Mutating a minibinder against a DUF559 domain

The target is a DUF559 domain-containing protein from Bacteroidota.

Target sequence: MLSVNSKLNHPIYHGAKAKTLSKAHDLRLDMTPMERVLWNELRNKKVLGYRFRRQHAISQFIVDFYCHEAKLVIEVDGGYHTIPDQKEYDEGRTAELENLGLKLIRFTNKEVELDIKKVINQITNYLQHFAPPKSSPVGRT

Starting binder sequence: SKEREKNEKELKELADKNGLGLEEETKIEKDKDGKEIAVQYMYAVDKKTGEKLLLYRAERPIADANAEFTGEELEDMINYLEMLLE

Folding the sequences together gives this model.
Amino acid sequence: MLSVNSKLNHPIYHGAKAKTLSKAHDLRLDMTPMERVLWNELRNKKVLGYRFRRQHAISQFIVDFYCHEAKLVIEVDGGYHTIPDQKEYDEGRTAELENLGLKLIRFTNKEVELDIKKVINQITNYLQHFAPPKSSPVGRT
Amino acid sequence: SKEREKNEKELKELADKNGLGLEEETKIEKDKDGKEIAVQYMYAVDKKTGEKLLLYRAERPIADANAEFTGEELEDMINYLEMLLE
Repeated sequence: MLSVNSKLNHPIYHGAKAKTLSKAHDLRLDMTPMERVLWNELRNKKVLGYRFRRQHAISQFIVDFYCHEAKLVIEVDGGYHTIPDQKEYDEGRTAELENLGLKLIRFTNKEVELDIKKVINQITNYLQHFAPPKSSPVGRT
Repeated sequence: SKEREKNEKELKELADKNGLGLEEETKIEKDKDGKEIAVQYMYAVDKKTGEKLLLYRAERPIADANAEFTGEELEDMINYLEMLLE
């Protein structure tokens, strides 16, 4: 059994700092309406039995939803950034997540609001085509 | 509720089989305006070392200081702990 402190370096956090973990916890209390709508569809392993976690810390970022088994990050982009800084920030964030081996899928608030069924279908399609590595994951965590 | 009771049992079982205890703690704290609030904490505690990992933090009005965690809050704790243990 690993100690509690060593779990902060666990692969699912990808080097997240303790400050980022505390902030992710606080943000779960203040989920946006469209994040709530999507979470209600993802919670309880409702999409093909995959476990999603909300407001998950990865590196220096907090992502809206994360599925470790599929290495999938899902975000609902509600305009948290300014133009033009948002484009550069989004590109840098995407590159860093992809360098960690994670897939990022973004939806707009409008997509979630107006067609949640299509949003879920896109997530389901990704998961249906996902094939985990043939060998067991290292660490068995 | 049924969901709350199911998830509470599942969290306890998950913790127990991994050598972890669960500790709830409620503190009376002040919000930014100086008004007293209740803050409820849930920790996973390594039974051998005593090290704690925060699983959940909830702010509540003082009147609700004895409120139970909801089924959804317990689900968050389970999902968080399961991901840590994978």

Every structure and binding outcome here comes from computation, not experiment.

1. Q: What does R57->K, in the binder's third strand, do to the starting design? A: The model finds this variant far more likely to bind, and it becomes the incumbent. R57 makes a backbone hydrogen bond with target H25, whereas lysine keeps the positive charge but only grazes that histidine. The contacts do not explain the gain.

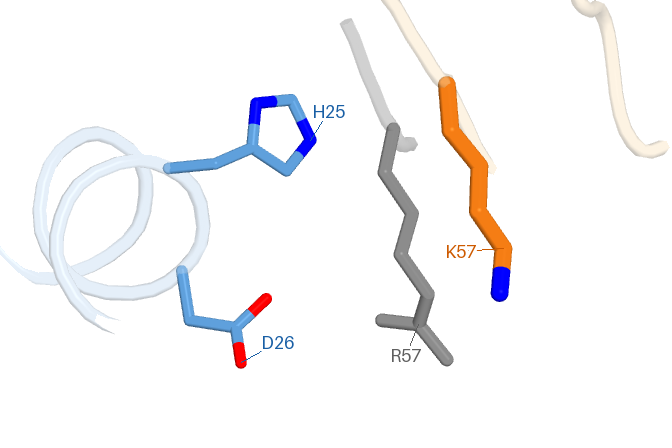
R57->K near target H25 and D26, with the old side chain gray, the new one orange and target residues blue. Each close-up shows one of several predicted models, with close polar atoms joined by dashes; the discussion ignores those that don't recur across predictions.

2. Q: How does L84->M, in the binder's second helix, fare? A: Predicted binding becomes much less likely, so leucine stays. Both side chains rest against target Y13, but binder E51 loses its hydrogen bond to target S3, and binder L53 leaves target V4. Flexible methionine may support this region less well than branched leucine.

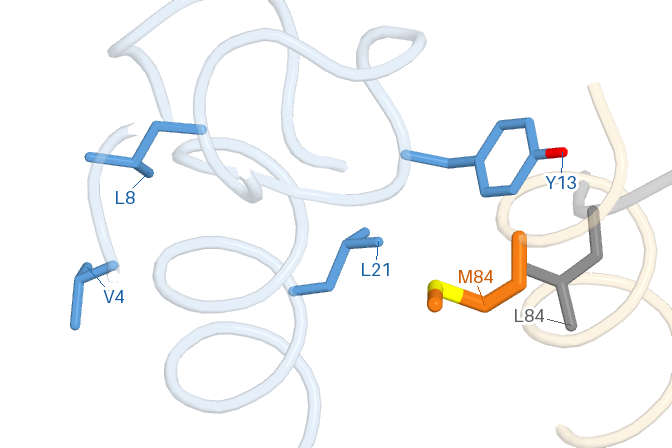
L84->M with target V4, L8, Y13 and L21.

3. Q: What if I28->T in the first strand, K57->P in the third and N79->A in the second helix come together? A: The modelled chance of binding is about the same, and none is kept. Position 28 has no steady target contact either way. P57 lies against target H25 and makes a backbone hydrogen bond with it. A79 still touches target R51 and R53 but lacks asparagine's hydrogen bonds to R51 and the F52 backbone. Binder E72 and D76 gain salt bridges while E82 and E86 lose their links to target R53, so gains and losses may cancel.

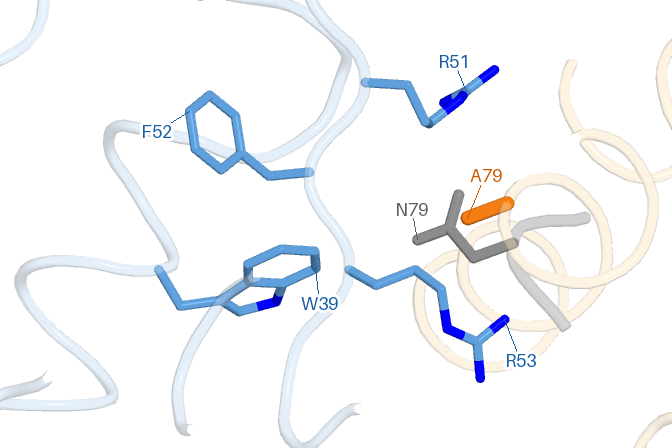
N79->A with target W39, R51, F52 and R53.

4. Q: What comes of K52->T and Y56->W in the third strand, with Y80->V in the second helix? A: By the model, the variant is less likely to bind, and the incumbent stands. T52 brushes target L8 instead of N5, the larger W56 reaches target R28 as well as H25, and V80 settles against target L21. But the pose shifts, and binder E51, L53 and M83 lose target S3, V4 and Y13, respectively. Those losses may outweigh the new packing, though no single mutation can be blamed.

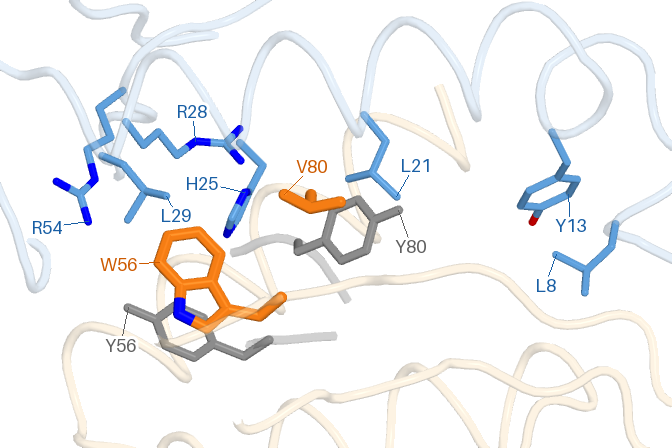
Y56->W and Y80->V with target residues including L21, H25 and R28.

5. Q: What happens with E86->K, at the binder's C-terminus? A: The variant is predicted to be far less likely to bind and is dropped. E86 forms a salt bridge with target R53, touches I12 and makes a backbone hydrogen bond with H10. With lysine, the model cannot place the binder reliably, plausibly because attraction to R53 turns into repulsion.

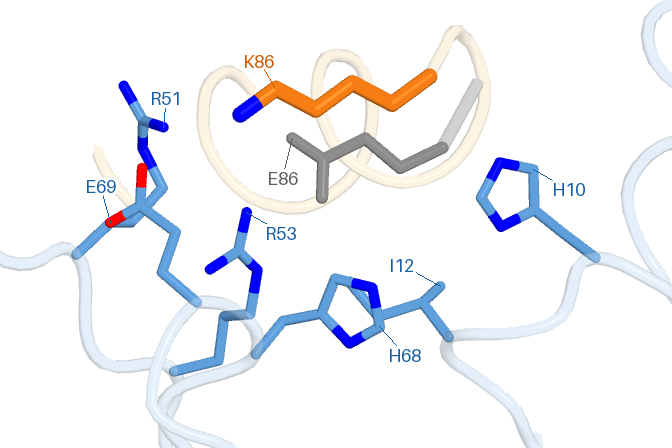
E86->K with target residues including H10, I12 and R53.

6. Q: And E82->L, in the second helix? A: This variant is more likely to bind, by the model, and takes over as incumbent. Glutamate's salt bridges to target R51 and R53 give way to leucine leaning on R53. The pose shifts: binder E3 meets target N44, while binder M83 leaves target Y13 and binder E86 loses its bond to target H10. Arginine has a hydrocarbon stem that leucine can cover, which may help, as may the new pose.

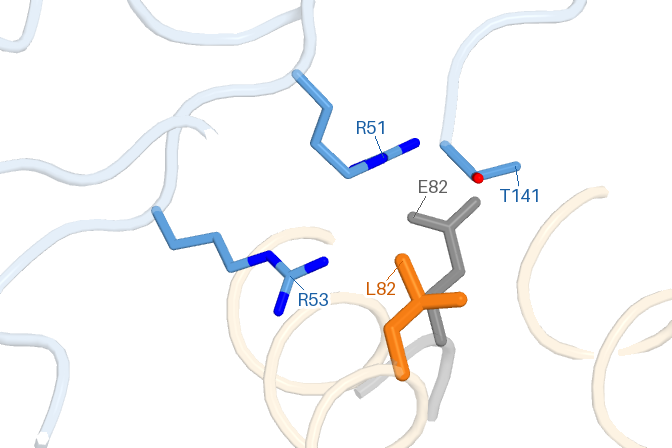
E82->L with target R51, R53 and T141.

7. Q: What does E72->L do in the same helix? A: The modelled likelihood of binding falls sharply, and E72 is retained. Leucine still touches target R43 but cannot reproduce glutamate's salt bridge to it or the hydrogen bond to target W39. New packing by binder Y80 and M83 around target A24, H25 and R28 apparently cannot make up for those polar bonds.

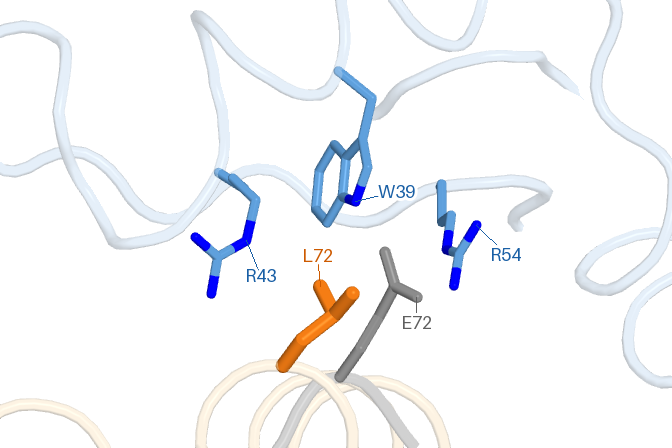
E72->L with target W39, R43 and R54.

8. Q: How do L54->P and Y56->F in the third strand fare alongside Y80->F in the second helix? A: The model rates the variant more likely to bind, and the whole set enters the incumbent. Previously, L54 has no steady contact, and Y56 and Y80 only skim target H25 and L21, respectively. In the shifted pose, P54 meets target L21, F56 lies against R28 and F80 covers T20 and L21, while binder K57 presses on target H25. Less polar rings may suit this helical face, but the credit belongs to the group.

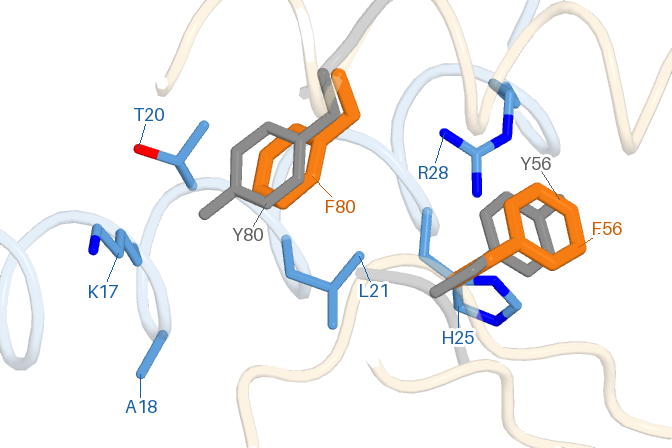
Y80->F and Y56->F with target residues including T20, L21, H25 and R28.

9. Q: What follows from N79->D, in the second helix? A: Binding becomes less likely in the model, so asparagine stays. Aspartate turns the hydrogen bond with target R51 into a salt bridge and still touches R53, but the bond to the target F52 backbone disappears, and binder M83 leaves target A57. Unlike asparagine, aspartate's side chain cannot donate a hydrogen bond, which may matter in this pose.

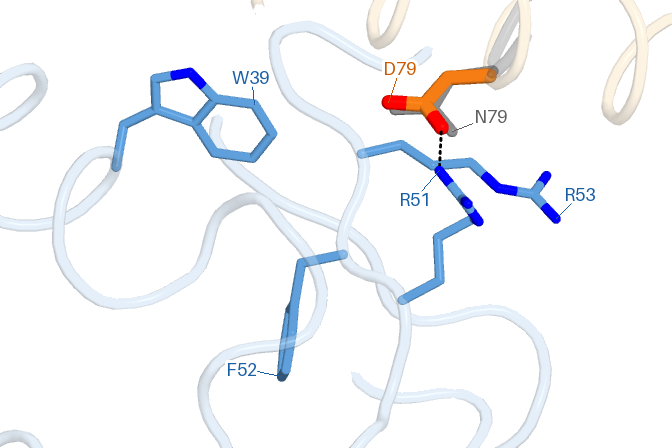
N79->D with target W39, R51, F52 and R53.

10. Q: Does L55->M, in the third strand, make a difference? A: The predicted chance of binding is essentially unchanged, as is the incumbent. Leucine only grazes target L21, and methionine has no lasting contact, although binder L84 picks up target I12. The position seems peripheral enough to accept either hydrophobic side chain.

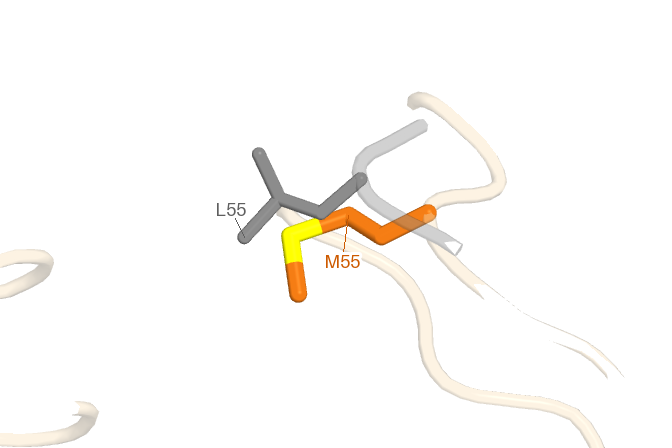
L55->M, with no target residue near enough to be drawn.

11. Q: What about D76->W, in the second helix? A: The model judges this variant far less likely to bind, and it is set aside. D76 forms salt bridges with target R28 and R54, whereas the tryptophan variant has no dependable placement. Lost charge and added bulk could both contribute.

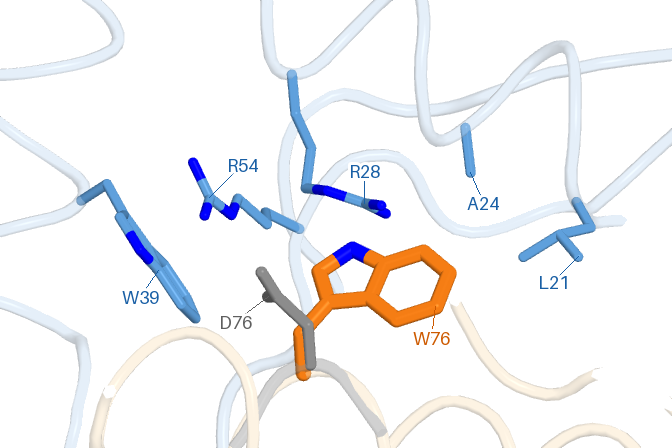
D76->W, laid onto the earlier design's pose, with target residues including R28 and R54.

12. Q: How does E72->Q, in the second helix, compare with the incumbent? A: It is much less likely to bind, according to the model, and is not adopted. Glutamine touches target R43 and hydrogen-bonds to it, but the salt bridges to R36 and R43 and the hydrogen bond to W39 are gone. Since both leucine and this near match in shape fare poorly, the negative charge is probably what counts.

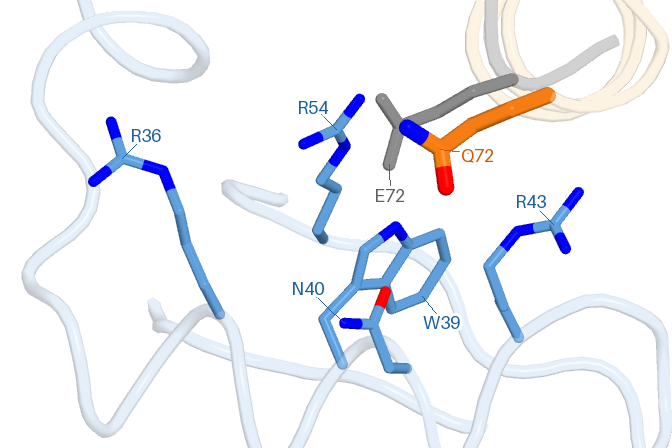
E72->Q with target R36, W39, N40, R43 and R54.

13. Q: What is the effect of M83->I, in the second helix? A: The variant comes out less likely to bind in the prediction, so M83 remains. Methionine reaches target H56 and A57, while isoleucine keeps H56 but trades A57 for R53. A long, unbranched side chain may fit this spot better than a short, branched one.

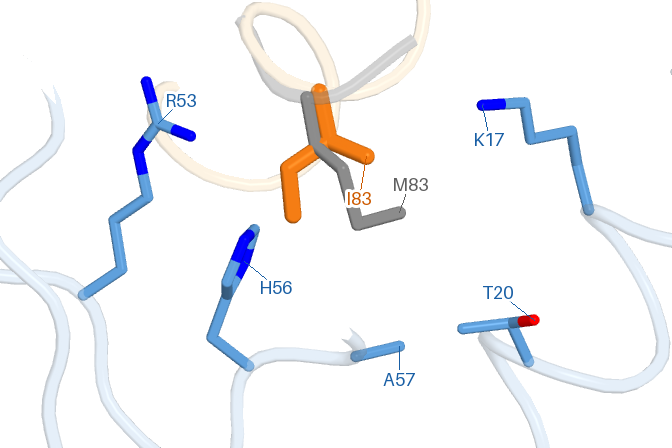
M83->I with target residues including R53, H56 and A57.

14. Q: What if F56->Y, F80->Y and L82->E restore those starting residues in the third strand and second helix? A: Modelled binding becomes far less likely, and the incumbent holds. The pose shifts, and both tyrosines sit against target H25, giving up the phenylalanines' contacts with R28, T20 and L21. E82 bridges to target R51 in place of leucine's contact with R53. Some packing returns elsewhere, but binder E3 and K6 lose target N44, and binder E75 loses target W39. P54 is still present, so it seems insufficient alone to sustain the earlier gains.

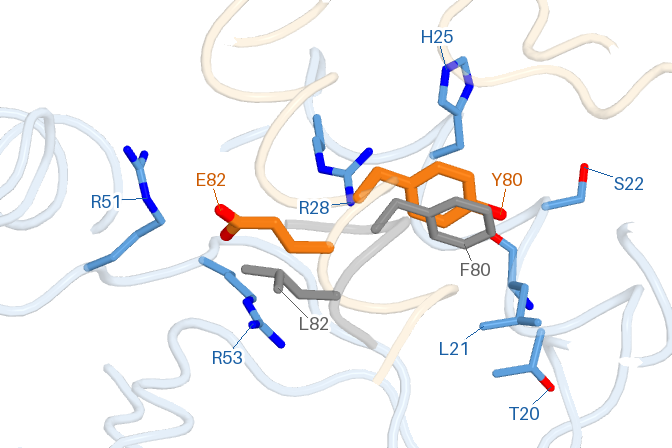
F80->Y and L82->E with target residues including T20, L21, H25, R51 and R53.

15. Q: What does E86->Q do at the C-terminus? A: The computed likelihood of binding drops steeply, and glutamate is kept. In the incumbent, E86 pairs with target R53 and rests on H68. With glutamine, no trustworthy pose emerges. A neutral side chain thus fares badly, as lysine does, suggesting that the position needs its negative charge.

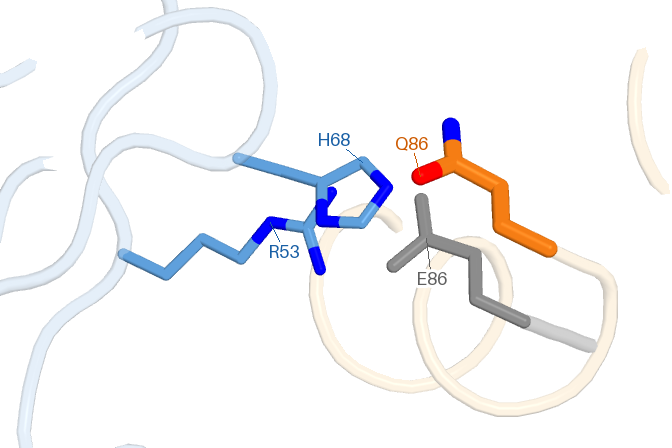
E86->Q, laid onto the earlier design's pose, with target R53 and H68.

16. Q: And T49->V, in a binder loop? A: The model finds the variant about as likely to bind as the incumbent, which stays. Neither of these similarly shaped residues contacts the target steadily. Binder K6 loses its hydrogen bond to target N44, apparently at little cost.

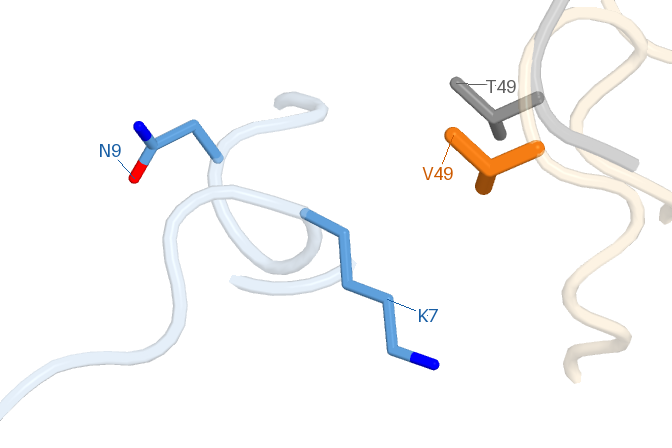
T49->V with target K7 and N9.

17. Q: How does E75->Y, in the second helix, turn out? A: By the model, the variant is far less likely to bind, so it is discarded. Tyrosine keeps glutamate's contacts with target W39, R43 and the N44 backbone, and also reaches R51 and the F52 backbone. However, the salt bridge to R43 is lost and the pose shifts, with binder E3 replacing K6 in hydrogen bonding to target N44. Broader contact does not seem to compensate for the missing charge.

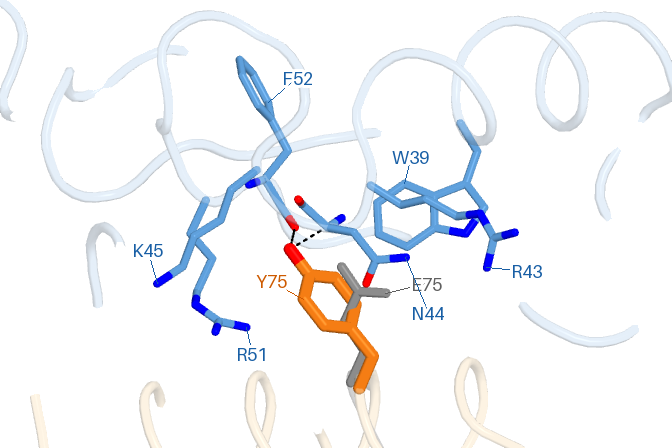
E75->Y with target W39, R43, N44, K45, R51 and F52.

The best design overall is the incumbent from variant 8, carrying L54->P, Y56->F, R57->K, Y80->F and E82->L. It is predicted to be far more likely to bind than the starting design, and its modelled interface is confident.

Final binder sequence: SKEREKNEKELKELADKNGLGLEEETKIEKDKDGKEIAVQYMYAVDKKTGEKLPLFKAERPIADANAEFTGEELEDMINFLLMLLE

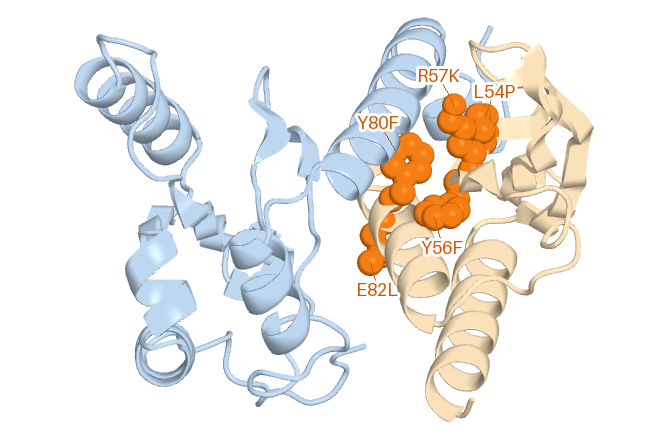
The final complex, with the target pale blue, the binder pale orange and side chains that differ from the start as orange spheres.

For this arginine-rich target surface, the predictions favor acidic residues along the binder's second helix and tail: E72 facing target R36, W39 and R43; E75 facing R43; D76 facing R28 and R54; and E86 facing R53. Every tested replacement that removes one of these charges brings a large predicted loss.

Yet the model does not favor acid everywhere. It prefers binder N79, which hydrogen-bonds to the target F52 backbone, over aspartate, and L82, against target R53, over glutamate. It also favors M83 beside target H56 and A57, and K57 by target H25. Binder P54, F56 and F80, supported as a group, provide nonpolar cover for target T20, L21 and R28.

Binder positions 49 and 55 appear to tolerate conservative swaps. The predictions argue against isoleucine at 83, against methionine at 84 in the earlier pose where it is tested, and above all against trading the key acids for neutral, bulky or positive side chains.